# A minibinder against the phenylalanine loop of Nudix motif 17

The most distinctive residue of the site was a loop phenylalanine, set between a pair of prolines and a second phenylalanine. It belonged to the target, bacterial nucleoside diphosphate-linked moiety X (Nudix) motif 17.

Target sequence: MDYPLQKQIKTSVVACIVDEQQRILLTRRNIPPFFGQWVMPGGKIDHGEPIHTALKREVQEEVGLEVTVESLIDVYEHVTVGERRDHYIILYYRATPQSFELSINPDELSEAVWFAPEQLPKIDVPPGCRHILAQLHPQLAWSHLEPPGDLANCEIPGVCPVEKG

Starting binder, 67 residues: VPSADEEEDEEYEAEFAAIFAANPPTRATIRSQIRFARRYLRRRGLKRQTRRQARVYLRLLRRVLAQ

Computed backbone of the complex, before any changes:
Amino acid sequence: MDYPLQKQIKTSVVACIVDEQQRILLTRRNIPPFFGQWVMPGGKIDHGEPIHTALKREVQEEVGLEVTVESLIDVYEHVTVGERRDHYIILYYRATPQSFELSINPDELSEAVWFAPEQLPKIDVPPGCRHILAQLHPQLAWSHLEPPGDLANCEIPGVCPVEKG
Amino acid sequence: VPSADEEEDEEYEAEFAAIFAANPPTRATIRSQIRFARRYLRRRGLKRQTRRQARVYLRLLRRVLAQ
């Protein structure tokens, strides 16, 4: 008996965690996909799981923080066209840390770092994260951040092709 | 009938492909990720499932690059 492939809307929740100094927590991936990419903590919403519960769970699992979920910042939607139509909905929430000691699994994340707002335009993050960061800090020079050609998202020594002017 | 391992590999690959659809990598990014995945797979002490996910990822990267 064949089970037909059912198309599903894939939903994730992502925490834009902002501390009292307006720093934002980013994590650096140490597993596929996109090794070395900086991302906000987050993940899939489990079936039957309330959105705020999923956000707190993912933050605790990934970086060991307790957070207060504040407000929805925006929804990032991606729909591909053609034969394989994928549909992603990513909910970006502002969150405030209630604890500050970071605890990561180094097999999954290589770093977790609090970035000052002025650092954010230089950090290569996924388009959804970049959209959120630009909304929060529109006065920063986001239009000047160009992805390096063959060096996009890659600052890992010995892995990336290096083109030094 | 695919084995349980083959079914799990197909699920990882489908998940990675879906992420690529949402965040399309450039060819430069794909080449960089191939180099990273190869280096990652040469590490000692990787958990079995982590190594397996990285192998599936590398296979996908090569297929996408060949297109």

Nothing here was measured: the structures were predicted, and each effect on binding was judged from how the modelled interface scored. Each variant was built on and compared with the reference, the best design up to that point, beginning with the starting binder.

## The aromatic loop and neighbouring strands

The first variant, A to Q at position 22 with Y to M at position 40, was inferior by the score. In the reference, binder A22 rested against target H78, and binder Y40 against target F35. The variant could not be placed reliably on the target, so its new contacts were unknown.

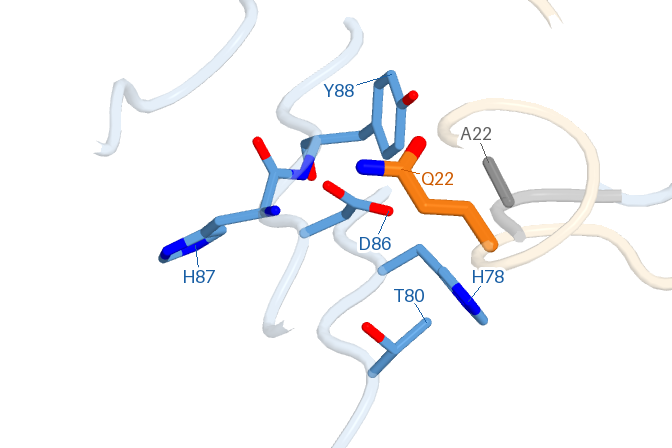
A to Q at position 22, overlaid on the reference pose, with the old side chain gray, the new one orange, and target residues including H78 and Y88 blue. Here and below, any dashes link polar atoms that lie close in one sampled model; the text goes by what most predictions agree on, which may be fewer bonds.

I to V at position 19 with Y to F at position 57 also scored as inferior. Binder I19 had touched target P33 and F34, while binder Y57 lay against target P32, P33 and F35 and hydrogen-bonded to the F34 backbone. No dependable pose emerged, but phenylalanine's lack of a hydroxyl may have contributed.

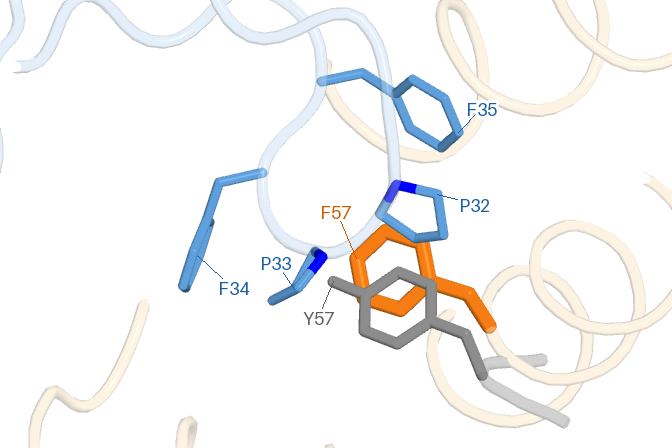
Y to F at position 57, beside target P32, P33, F34 and F35.

Pairing A to L at position 18 with A to K at position 37 gave an inferior score. Binder A18 had sat against target Y88, and binder A37 had grazed target F35. Longer side chains might have crowded these spots, although the variant's placement was too uncertain to show it.

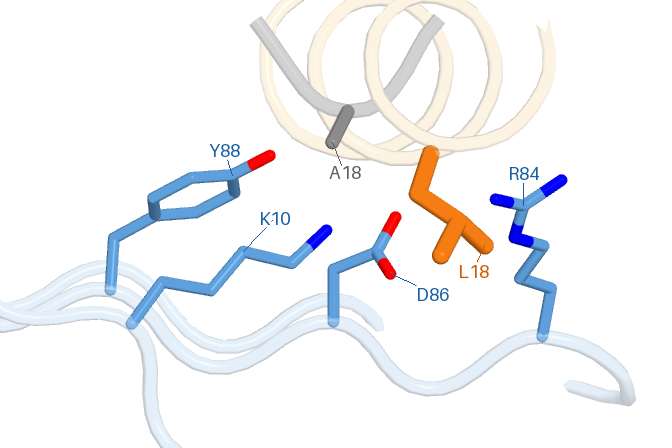
A to L at position 18, overlaid on the reference pose near target D86 and Y88.

Y to I at position 40 with Y to F at position 57 was inferior by the score. Both binder tyrosines had contacted target F35, and their replacements could not be positioned with confidence. The position 57 hydroxyl was again a suspect, but neither variant removed it alone.

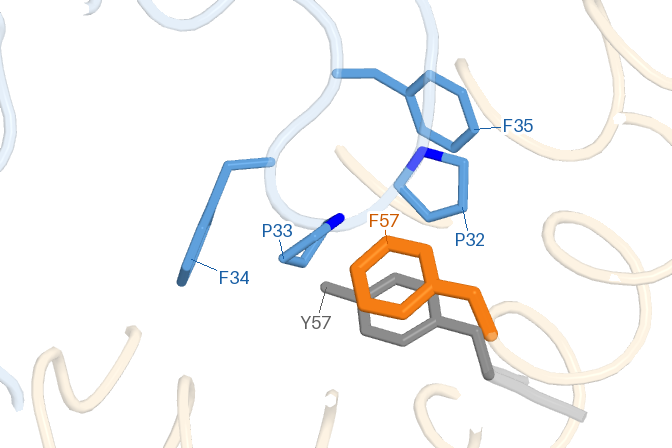
Y to F at position 57, with the target loop from P32 to F35.

With F to K at position 16 and F to L at position 36, the score was far inferior. Binder F16 had covered target P32 and P33, and binder F36 had met target F35. No reliable pose remained. Aromatic faces stack well on proline and phenylalanine, so losing two plausibly cost much of the nonpolar fit.

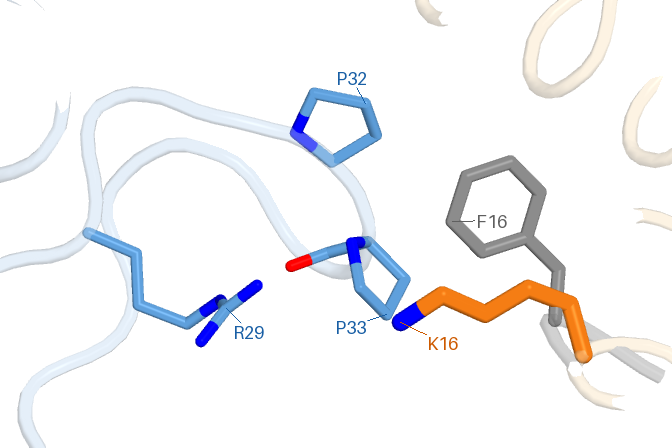
F to K at position 16, overlaid on the reference pose near target R29, P32 and P33.

A to K at position 22 with R to Y at position 35 proved inferior by the score. Binder A22 had contacted target H78, and binder R35 target P161. The new complex was too uncertain for contacts to explain the result.

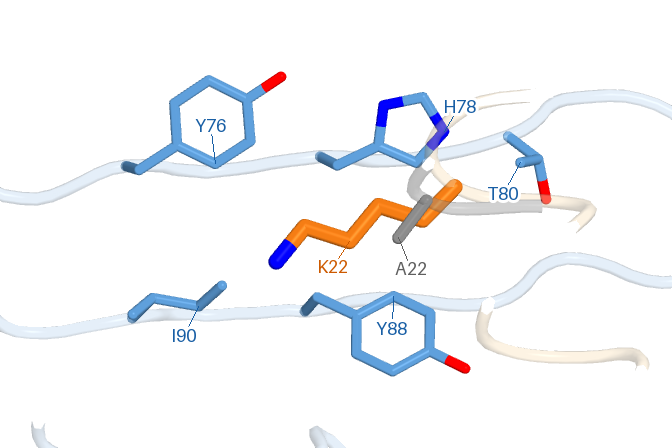
A to K at position 22, overlaid on the reference pose near target Y76, H78 and Y88.

A to I at position 37 with R to L at position 39 scored as far inferior. Binder A37 had only brushed target F35, and binder R39 had no steady partner. With no trustworthy new pose, the size of the drop went unexplained. The starting binder remained the reference.

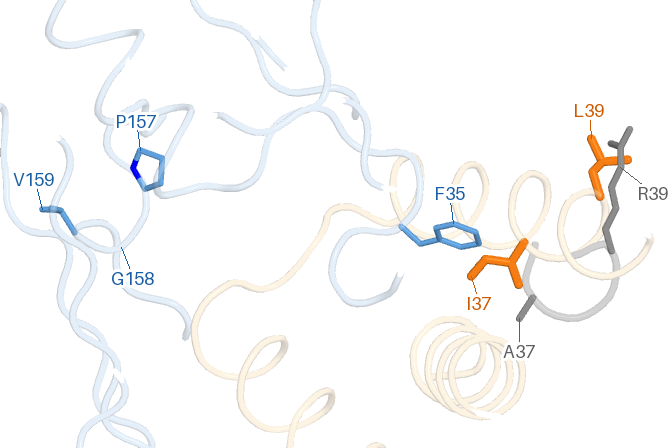
A to I at position 37 and R to L at position 39, with target F35, P157, G158 and V159.

## The first helix and its surroundings

I to A at position 19 with A to H at position 28 was superior by the score. Binder I19 had reached target P33 and F34, whereas alanine met only P33. Position 28 had no steady contact before or after.

The pose shifted, bringing binder A17, R27 and R63 against target V159, D150 and I156, respectively, and taking binder P25 off target F34. The smaller residue at 19 may have let the helix settle differently, though the edits were not separated. Both were carried forward.

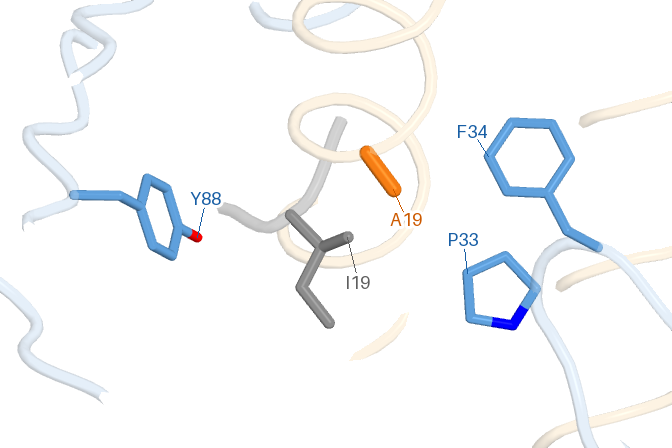
I to A at position 19, near target P33, F34 and Y88.

A to Q at position 21, made alone, was far superior by the score. The alanine had only skimmed target T80 and G158 to C160. Glutamine lay against target T80 and hydrogen-bonded to the V81 backbone. Binder E11 also gained a salt bridge to target K10, and binder A18 a backbone hydrogen bond to target H78. The amide's reach probably helped fasten the helix along this edge of the site. This variant became the reference.

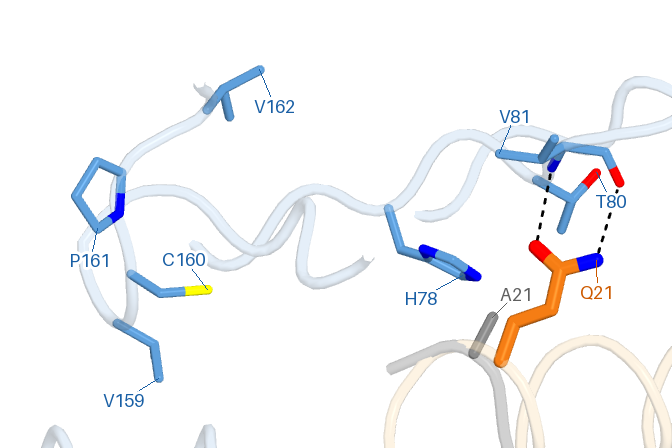
A to Q at position 21, beside target H78, T80 and V81.

F to M at position 20 with F to E at position 36 gave a far inferior score. Binder F20 had leaned on target F34, but methionine found no steady partner. Glutamate still met target F35, putting a charge against a nonpolar ring. The pose moved, and binder F16 left target P32 and P33, although binder Y40 gained P32. One or both replaced rings likely helped seat the loop.

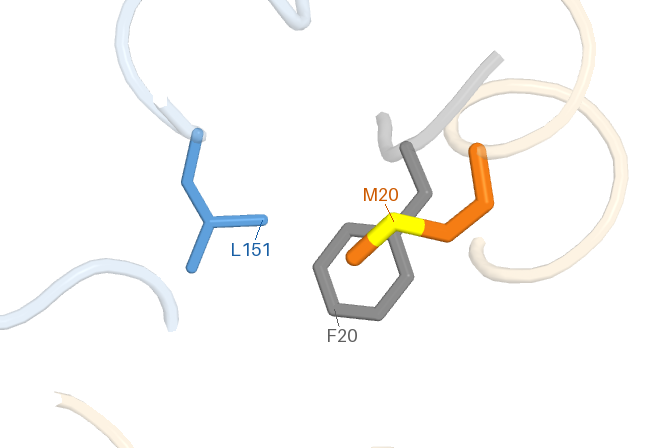
F to M at position 20, with the old binder overlaid on the new pose near target L151.

A to Q at position 22 with T to V at position 26 was far inferior by the score. Binder residue 22 traded target H78 for Y76 and Y88, while residue 26, previously without a steady partner, grazed target E146. Despite added packing elsewhere, binder A18 lost its hydrogen bond to target H78, and binder E11 its salt bridge to target R84. All three variants that enlarged position 22 fared worse, suggesting limited room, but each carried a second edit.

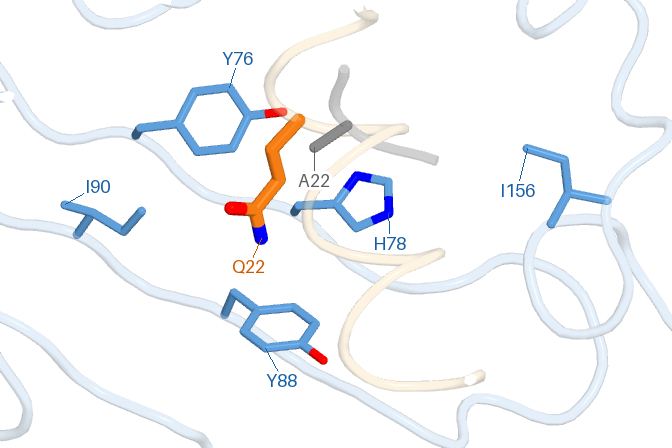
A to Q at position 22, among target Y76, H78 and Y88.

## The loop backbone and the rim

Y to N at position 57 scored as far inferior. Tyrosine had supplied both a ring against target P32, P33 and F35 and a hydrogen bond to the F34 backbone. The asparagine variant had no dependable pose, probably because its short side chain could not do both jobs.

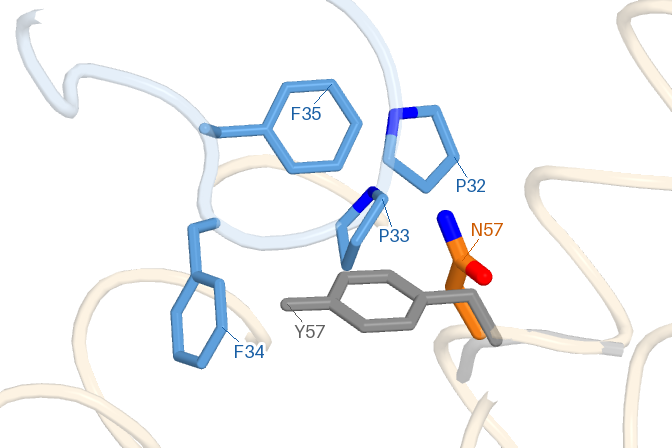
Y to N at position 57, overlaid on the reference pose beside target P32 to F35.

P to D at position 24 produced an inferior score. The binder proline had lightly touched target P148 and G149; aspartate held no steady contact, and the pose shifted. Proline may have mattered more for stiffening the turn between helices than for its contacts.

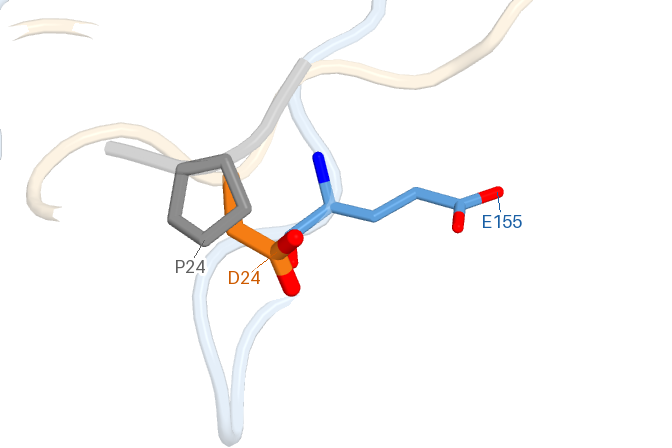
P to D at position 24, with the old binder overlaid on the new pose near target E155.

R to V at position 43 was inferior by the score. Binder R43 had formed a salt bridge with target D107, whereas valine made no lasting contact. Binder K47 took over the pairing, apparently without making up the loss.

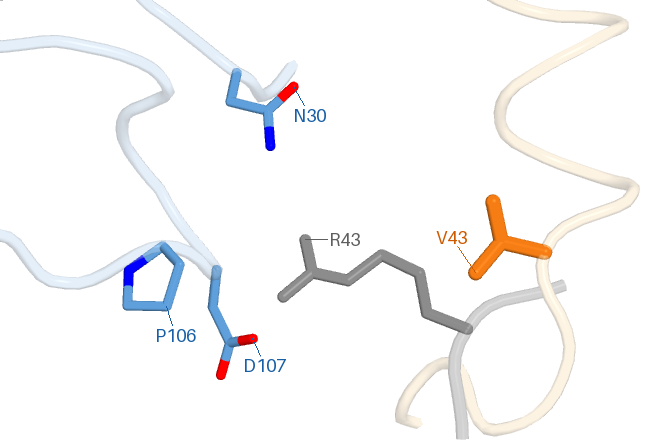
R to V at position 43, near target N30, P106 and D107.

## Around the prolines and phenylalanines

Q to G at position 33 with Y to S at position 40 came out far inferior by the score. Binder Q33 had lain against target F34 and F35 and hydrogen-bonded to their backbone; glycine merely brushed F35. Serine, like the tyrosine before it, still contacted target F35. The salt bridges to target K10 and K44 also disappeared. Losing the amide, together with glycine's tendency to loosen helices, offered a likely but unisolated cause.

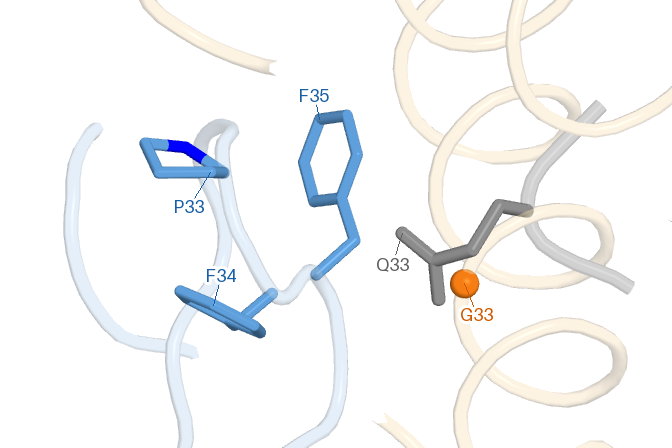
Q to G at position 33, beside target P33, F34 and F35.

A to I at position 19 with P to A at position 24 was far inferior by the score. Binder A19 had only grazed target P33 and F34 in this reference, and isoleucine pressed on both. Binder residue 24 kept a faint touch on target G149 but not P148, and binder A18 lost its hydrogen bond to target H78. Bulk at 19 or a looser turn could have been responsible.

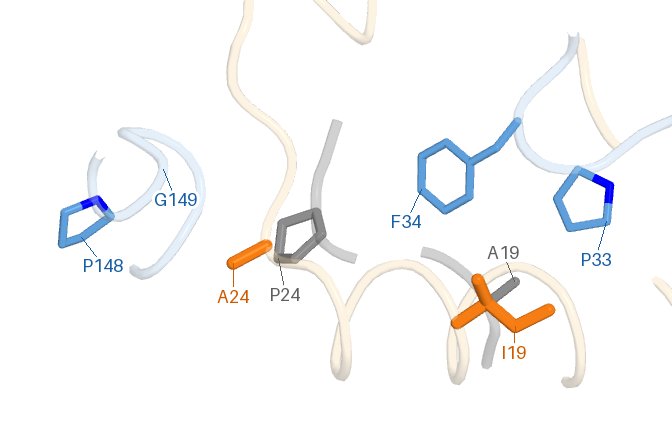
A to I at position 19 and P to A at position 24, with target P33, F34, P148 and G149.

F to L at position 16 gave a far inferior score. Phenylalanine had spanned target P32 and P33, but leucine reached only P33. In the shifted pose, binder E15 lost its salt bridge to target K44 and approached the like-charged D86, while binder A18 lost target H78 and Y88. As with lysine here, the result suggested a need for the broad ring, since another hydrophobic residue did not suffice.

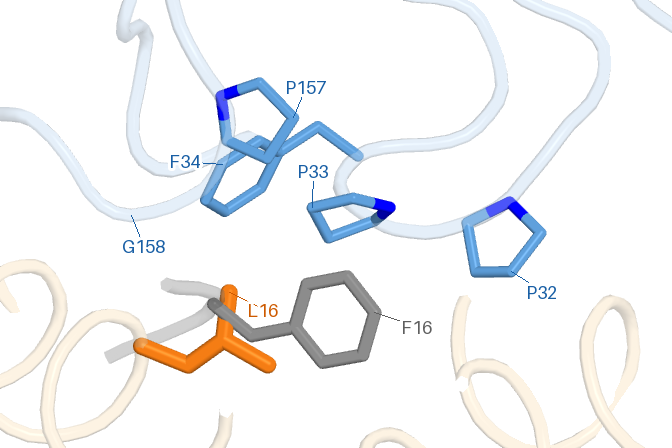
F to L at position 16, near target P32, P33 and F34.

## The whole interface

The best design carried I to A at position 19, A to Q at position 21 and A to H at position 28. It was far superior to the start by the score, and its interface was predicted with confidence.

Final sequence: VPSADEEEDEEYEAEFAAAFQANPPTRHTIRSQIRFARRYLRRRGLKRQTRRQARVYLRLLRRVLAQ

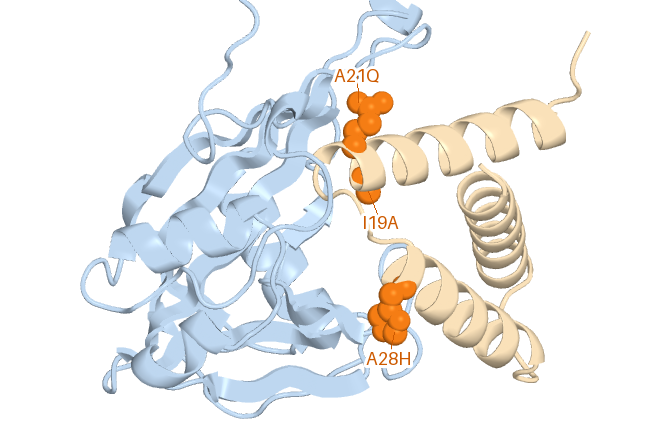
The final complex, with the target pale blue, the binder pale orange and side chains that differ from the start as orange spheres.

The predictions favored a binder that surrounded the target's P32 to F35 loop with aromatic rings. Single edits supported binder F16 and Y57, while the evidence for F20, F36 and Y40 came from paired edits. They also favored polar groups able to reach the target backbone: binder Q21 at target V81, and binder Q33 and Y57 at the aromatic loop. At the rim, binder R43 paired with target D107, and binder E11 and E15 with target K10, R84 and K44.

Less certainly, the predictions preferred small residues at binder positions 18, 19, 22 and 37, and proline at 24. The changes to avoid, for predicted binding, were replacing the rings with smaller or charged side chains, removing the backbone-bonding groups or the R43 charge, and adding bulk where alanine already lay close to the target.